A phenylalanine in a loop between two strands was the most distinctive residue of this site on the DNA-binding protein HU from Limosilactobacillus. The binder was a nanobody, numbered here sequentially along its chain rather than by an antibody scheme. All structures and effects on binding were computed with a model, and none was measured.

Target sequence: MKKKQDLVEIIAKQQEVTKKEANKIIDAFTNGVREILANKESISLAGFGKFVTEHKEEAQRVLGFTGELVTIPAHYVYKAKLSKAIVK

Starting nanobody: QVQLVESGGGLVQAGGSLRLSCTASGRGFSTLSNAWFRQAPGKERDRVSAITVSSGRTWYHDSVKGRFTISRDNAKNTVYLQMNSLKPEDTAVYYCAAEVYDYDSDGEIYVYWGQGTQVTVSS

Computed backbone of the complex, before any changes:
Amino acid sequence: MKKKQDLVEIIAKQQEVTKKEANKIIDAFTNGVREILANKESISLAGFGKFVTEHKEEAQRVLGFTGELVTIPAHYVYKAKLSKAIVK
Amino acid sequence: QVQLVESGGGLVQAGGSLRLSCTASGRGFSTLSNAWFRQAPGKERDRVSAITVSSGRTWYHDSVKGRFTISRDNAKNTVYLQMNSLKPEDTAVYYCAAEVYDYDSDGEIYVYWGQGTQVTVSS
């Protein structure tokens, strides 16, 4: 499985920049997406994919171990989906 | 993902005590309940005790009521089983289990199991 350092090397070659500069490019992207999601917003990047914030409503569940009914409070779920065009 | 790690098993004489511990590790989840199960050779796995995290409500199998106490340290995400007045019939592999809500999933509750710890009570 490829890791962050492998992407650093790809970007450094593609952009003809140092690995340090390539690492900054990756961090700028990931931090920008984090900020959007932290504000409960979503972003779509055409041809690449989208990062989505979904609101989940309050729900009740019966626990199997105790039989007790518990409330799961409303919360946010964060998802990423690839564009169908990401690979051809 | 979520891992449950048990400890505290061993060999003890009848009438003795042991405390089992089980710690959950991982990210992006809430533990909703814990349970202790036990399985003796040739028998089915039986529920021994359970606790609901939010209410603190407990359940005990009749065979252990008054002798075993389930408790939980929420800060450590750890559940305990204090076993007192142990009998040879308490000899089994003890498993901790947790019902977990995974906030990164579609809101499903999942059951996770520990590896088991041997408790042996000698006469």

The target's Phe65 lay among nanobody Ser33, Ala35, Phe37, Ala50, Ala97 and Glu99. Nearby, CDR2 met target Glu68, and CDR3 reached target Arg61, Ile72 and His75. Each mutant was built on the template, meaning the best design so far.

## Mutant 1: positions 32 and 101

Leucine 32 to isoleucine in CDR1 was paired with tyrosine 101 to histidine in CDR3. Leu32 had rested against target Leu63 and Ile72, and Tyr101 against Ile72 and His75, with a hydrogen bond to the latter. The mutant was far less likely to bind, by the model. No reliable complex emerged, and neither mutation could be blamed alone.

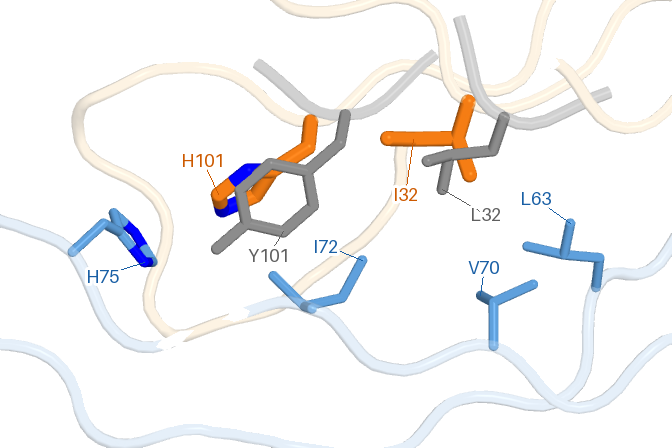
Leucine 32 to isoleucine and tyrosine 101 to histidine, with old side chains gray, new ones orange, and target Leu63, Val70, Ile72 and His75 blue. These views use one predicted model apiece and draw its polar contacts as dashes; the text goes by what most predictions agree on, which may be fewer bonds.

## Mutant 2: positions 104 and 105

Aspartate 104 to phenylalanine and serine 105 to phenylalanine replaced CDR3 residues that had only grazed target Val77. The pair was predicted to improve binding and entered the template. Phe104 lay against target Tyr78, and their backbones hydrogen-bonded, while Phe105 made little contact. This grip on a target strand may have outweighed the loss of nanobody Asp106's salt bridge to target Lys79.

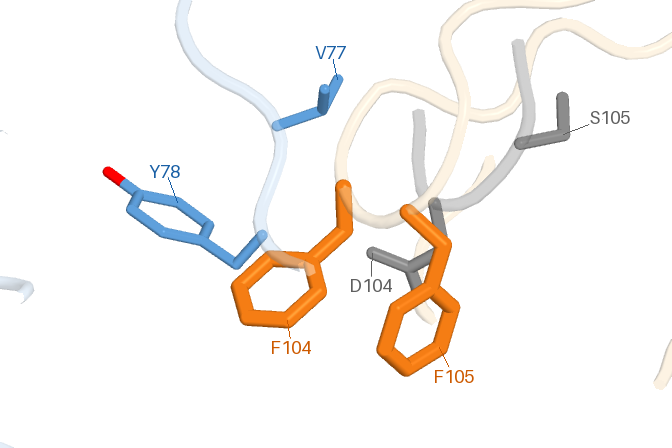
Aspartate 104 and serine 105 to phenylalanine, beside target Val77 and Tyr78.

## Mutant 3: position 101

Tyrosine 101 to glutamine removed the ring that had lain against target Ile72 and His75. This was predicted to impair binding. Glutamine kept a hydrogen bond to His75 but lost the packing, and nanobody Phe104 lost its backbone bond. A polar contact alone apparently could not replace the ring.

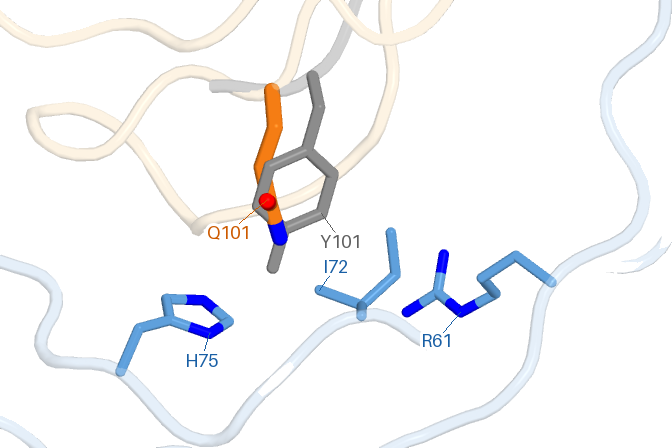
Tyrosine 101 to glutamine, with target Arg61, Ile72 and His75.

## Mutant 4: positions 33, 99 and 104

Serine 33 to threonine in CDR1 joined glutamate 99 to phenylalanine and phenylalanine 104 to methionine in CDR3. Ser33 had touched target Phe65, Glu99 had hydrogen-bonded to the backbone of target Gly64 and Phe65, and Phe104 had held target Tyr78. By the model, binding became much less likely. The nanobody could not be placed with confidence, perhaps partly because phenylalanine cannot make glutamate's hydrogen bonds.

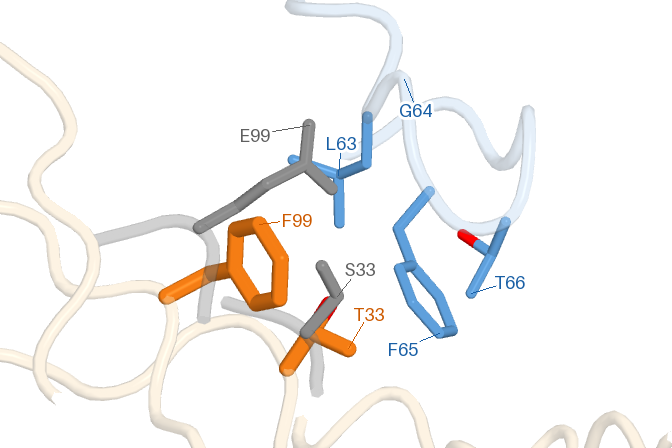
Glutamate 99 to phenylalanine and serine 33 to threonine, beside target Leu63 through Thr66.

## Mutant 5: positions 33, 103 and 109

Serine 33 to arginine came with tyrosine 103 to phenylalanine and isoleucine 109 to methionine in CDR3. Ser33 had bordered target Phe65, Tyr103's backbone had bonded to target His75, and Ile109 had leaned on target Arg61. The combination was predicted to impair binding severely.

Arg33 reached target Leu63 and Thr66, Phe103 covered target Ile72, Pro73 and His75, and Met109 stayed on Arg61. However, nanobody Arg47, Ala50 and Thr52 each lost a contact with the Phe65 loop, suggesting that the bulky arginine crowded it.

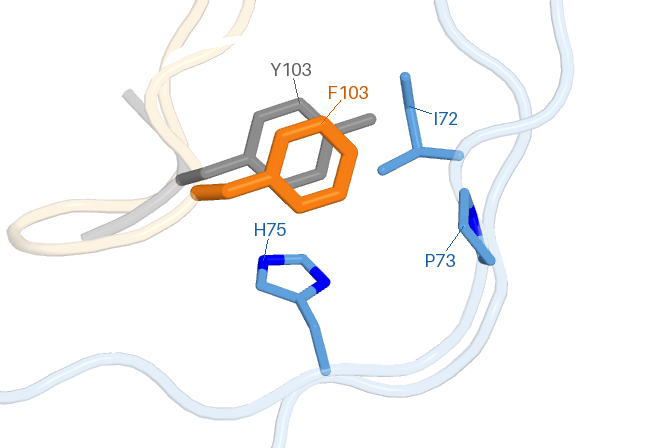
Tyrosine 103 to phenylalanine, with target Ile72, Pro73 and His75.

## Mutant 6: position 101

Tyrosine 101 to arginine put a flexible, charged side chain where the ring had met target Ile72 and His75. The model rated this mutant far less likely to bind. Arg101 kept Ile72 but lost His75, and nanobody Leu32, Ser33 and Phe104 also lost contacts. A new salt bridge from nanobody Glu108 to target Arg61 seemed poor compensation.

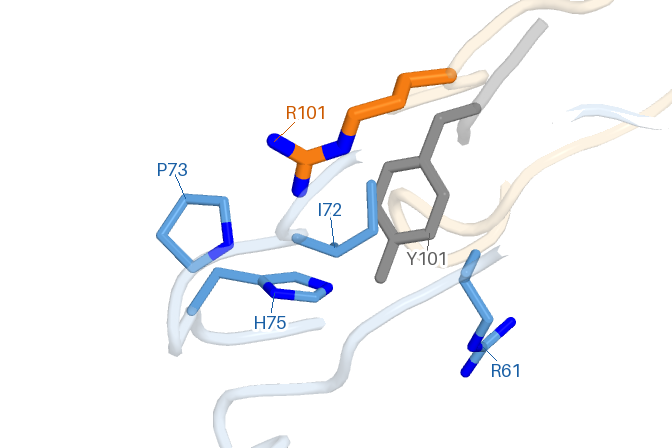
Tyrosine 101 to arginine, with target Arg61, Ile72, Pro73 and His75.

## Mutant 7: position 52

Threonine 52 to tyrosine enlarged a CDR2 residue that had touched target Leu63 and hydrogen-bonded to Thr66 and Glu68. The mutation was predicted to impair binding. Tyrosine pressed against the same residues without those bonds, and nanobody Ser55 lost its own bond to Glu68. Threonine's short reach probably positioned its hydroxyl better for this polar network.

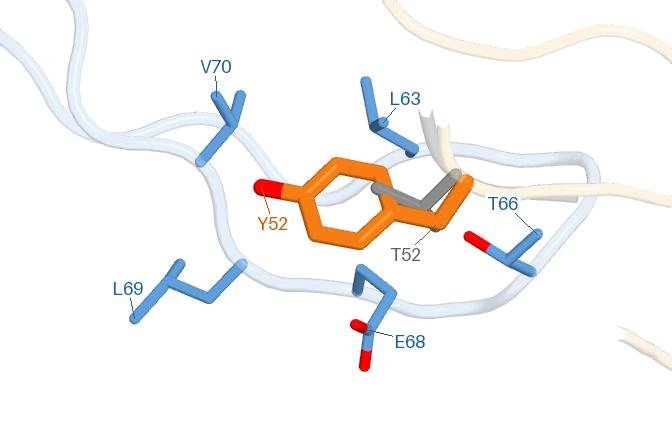
Threonine 52 to tyrosine, near target Leu63, Thr66 and Glu68.

## Mutant 8: positions 97 and 103

Alanine 97 to glutamate and tyrosine 103 to isoleucine altered CDR3 contacts with target Phe65 and His75, respectively. Binding was far less likely, by the model. There was no dependable structure to inspect, but burying a charge beside the nonpolar Phe65 ring was a plausible cost.

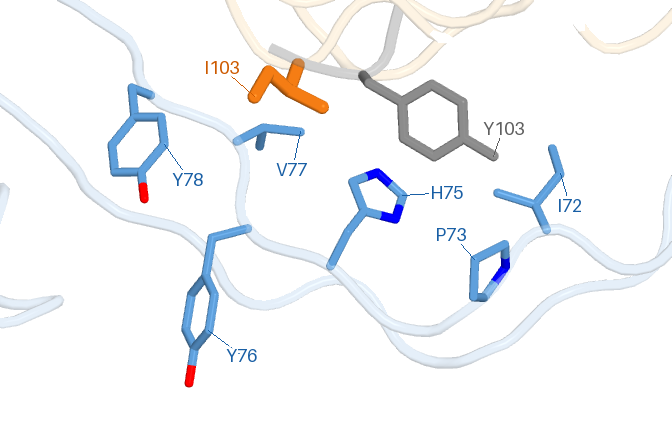
Tyrosine 103 to isoleucine, near target Ile72, Pro73 and His75.

## Mutant 9: positions 104, 106 and 109

This mutant combined phenylalanine 104 to tryptophan, aspartate 106 to valine and isoleucine 109 to tryptophan. Phe104 had held target Tyr78, Asp106 had brushed target Lys56, Val77 and Lys79, and Ile109 had met target Arg61. The set was predicted to impair binding. The contacts were essentially unchanged and did not explain why.

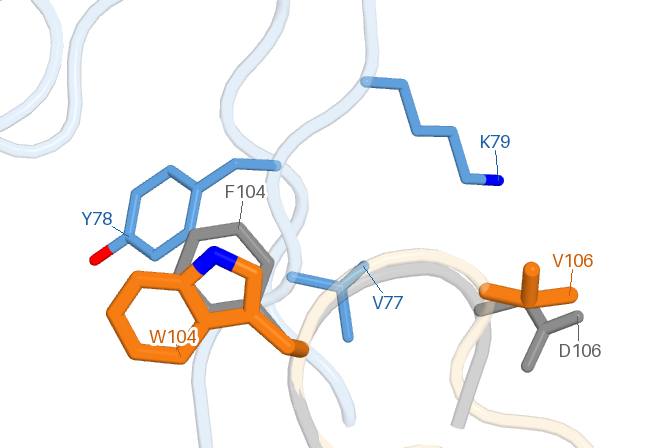
Phenylalanine 104 to tryptophan and aspartate 106 to valine, with target Val77, Tyr78 and Lys79.

## Mutant 10: positions 101 and 107

Tyrosine 101 to phenylalanine accompanied glycine 107 to threonine in CDR3. Tyr101 had hydrogen-bonded to target His75, while Gly107 had only skimmed the target. The result was much less likely to bind, by the model, and its placement was uncertain. Losing either tyrosine's hydroxyl or glycine's backbone freedom could have been responsible.

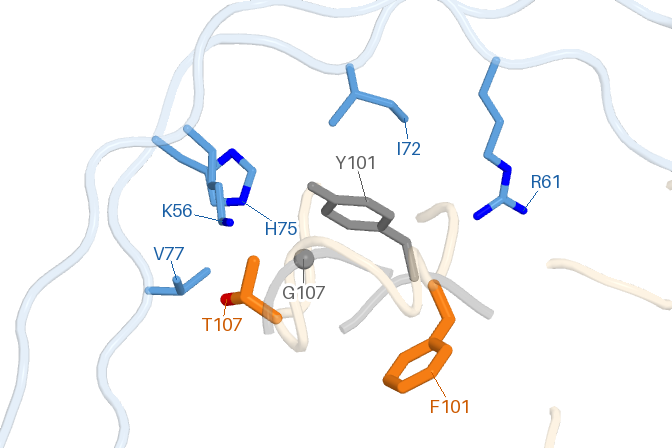
Tyrosine 101 to phenylalanine and glycine 107 to threonine, near target Arg61, Ile72 and His75.

## Mutant 11: positions 32, 101 and 105

Leucine 32 to alanine, tyrosine 101 to tryptophan and phenylalanine 105 to leucine came together. Leu32 and Tyr101 had shared target Ile72, whereas Phe105 had been peripheral. These mutations were predicted to impair binding. Ala32 reached only target Leu63, and Trp101 covered Ile72 and His75 without the hydrogen bond, so either loss may have mattered. The backbone bond to target Tyr78 also shifted from Phe104 to Tyr103.

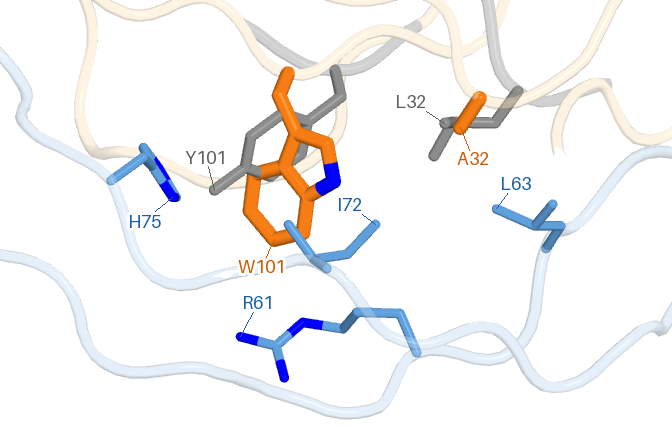
Tyrosine 101 to tryptophan and leucine 32 to alanine, near target Leu63, Ile72 and His75.

## Mutant 12: positions 33, 50 and 106

The mutations were serine 33 to arginine, alanine 50 to isoleucine in CDR2, and aspartate 106 to glutamate. Ser33 and Ala50 had flanked target Phe65, with Asp106 at the interface's edge. The model predicted greatly impaired binding and gave no trustworthy arrangement. The larger side chains may have filled the space Phe65 needed.

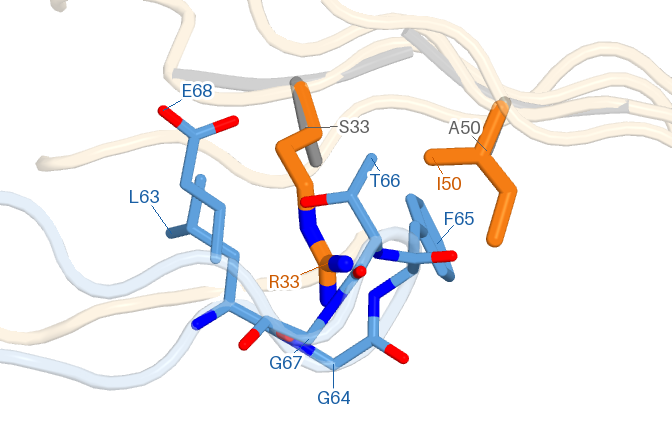
Serine 33 to arginine and alanine 50 to isoleucine, overlaid on the template's pose beside target Leu63 through Glu68.

## Mutant 13: position 98

Alanine 98 to aspartate added a charge at a CDR3 position that had made only glancing contact with target Phe65. The mutant was more likely to bind, by the model, and became the template. Asp98 itself stayed marginal, but nanobody Tyr103 gained packing against target Pro73, as did Val111 against Phe65. The benefit was probably indirect, through the shape of CDR3.

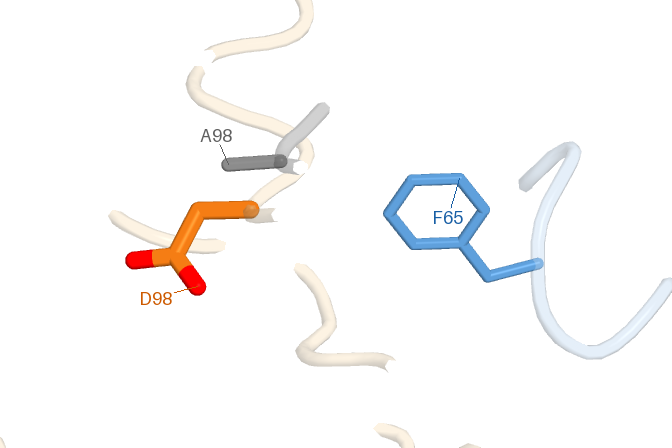
Alanine 98 to aspartate, with target Phe65.

## Mutant 14: positions 35, 103 and 109

Alanine 35 to serine in CDR1 joined tyrosine 103 to phenylalanine and isoleucine 109 to valine. On the target, Ala35 had touched Phe65, Tyr103 had covered Ile72, Pro73 and His75, and Ile109 had met Arg61. This was predicted to impair binding sharply. Ser35 still met Phe65, but Phe103 retained only His75 and Val109 scarcely reached Arg61. Thinner packing, or a hydroxyl beside Phe65, could account for the drop.

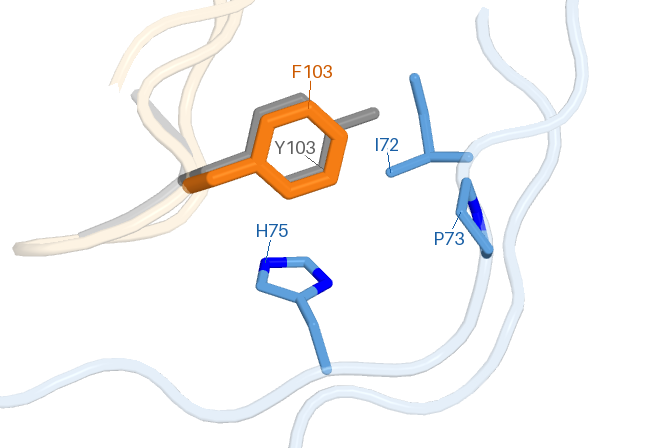
Tyrosine 103 to phenylalanine, beside target Ile72, Pro73 and His75.

## Mutant 15: positions 32, 57 and 107

Leucine 32 to valine, arginine 57 to glutamine and glycine 107 to glutamine changed one residue in each CDR. Leu32 had contacted target Leu63 and Ile72, Arg57 had lain against target Glu68, and Gly107 had made only faint contact. Binding became far less likely, by the model. Without a reliable complex, the cause remained unclear.

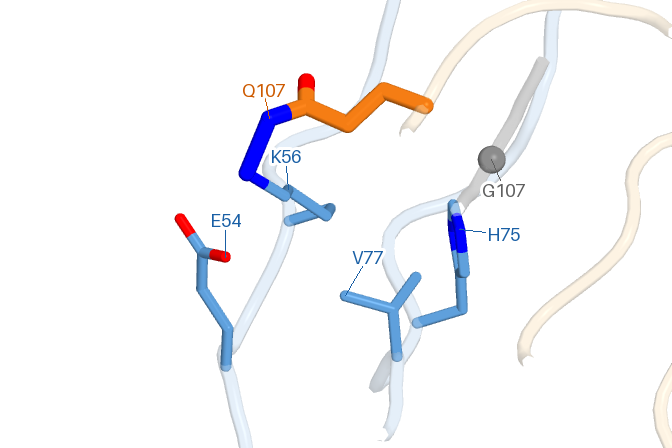
Glycine 107 to glutamine, with target Glu54, Lys56, His75 and Val77.

## Mutant 16: positions 57, 106 and 110

Arginine 57 to serine was combined with aspartate 106 to glycine and tyrosine 110 to glutamate. Arg57 had rested on target Glu68, Asp106 had grazed target Lys56 and Val77, and Tyr110 in CDR3 had lacked a consistent partner. The trio was predicted to improve binding and was kept.

Ser57 hydrogen-bonded to Glu68, while Gly106 and Glu110 made little or no contact and nanobody Leu32 slipped off target Ile72. The new bond may have helped, although its effect was not isolated.

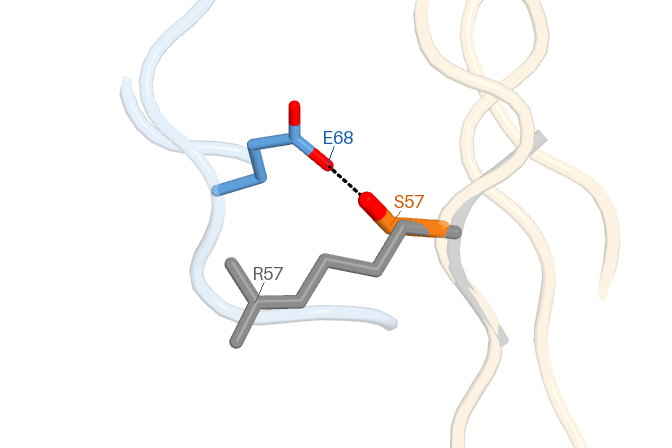
Arginine 57 to serine, with target Glu68.

## What the predictions favored

Mutant 16 was the best design and, by the model, far more likely to bind than the starting nanobody. It carried Ser57, Asp98, Phe104, Phe105, Gly106 and Glu110.

Final nanobody: QVQLVESGGGLVQAGGSLRLSCTASGRGFSTLSNAWFRQAPGKERDRVSAITVSSGSTWYHDSVKGRFTISRDNAKNTVYLQMNSLKPEDTAVYYCADEVYDYFFGGEIEVYWGQGTQVTVSS

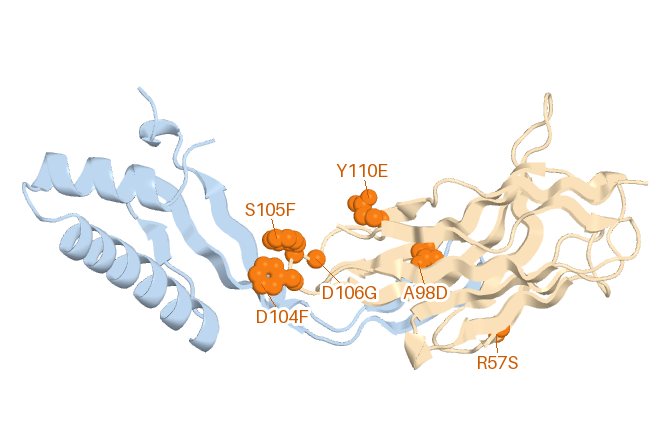
The final complex, with the target pale blue, the nanobody pale orange and the mutated side chains as orange spheres.

The predictions favored a roomy pocket for target Phe65, lined by small residues at nanobody positions 33, 35, 50 and 97 and by nonpolar Phe37 and Val111. Framework Arg47 and CDR3 Glu99 held that loop's backbone, while short hydroxyl side chains at 52, 55 and 57 suited target Glu68.

Along the target's strands, the favored binder offered Tyr101 for both packing and a hydrogen bond at His75, Tyr103 over Ile72 and Pro73, Phe104 against Tyr78, and aliphatic Leu32 and Ile109 against Leu63 and Arg61.

Single mutations argued against glutamine or arginine at 101 and tyrosine at 52. Combined mutations suggested, less certainly, avoiding bulk or charge in the Phe65 pocket, shorter side chains at 32 and 109, and replacement of Glu99, Tyr103 or Gly107.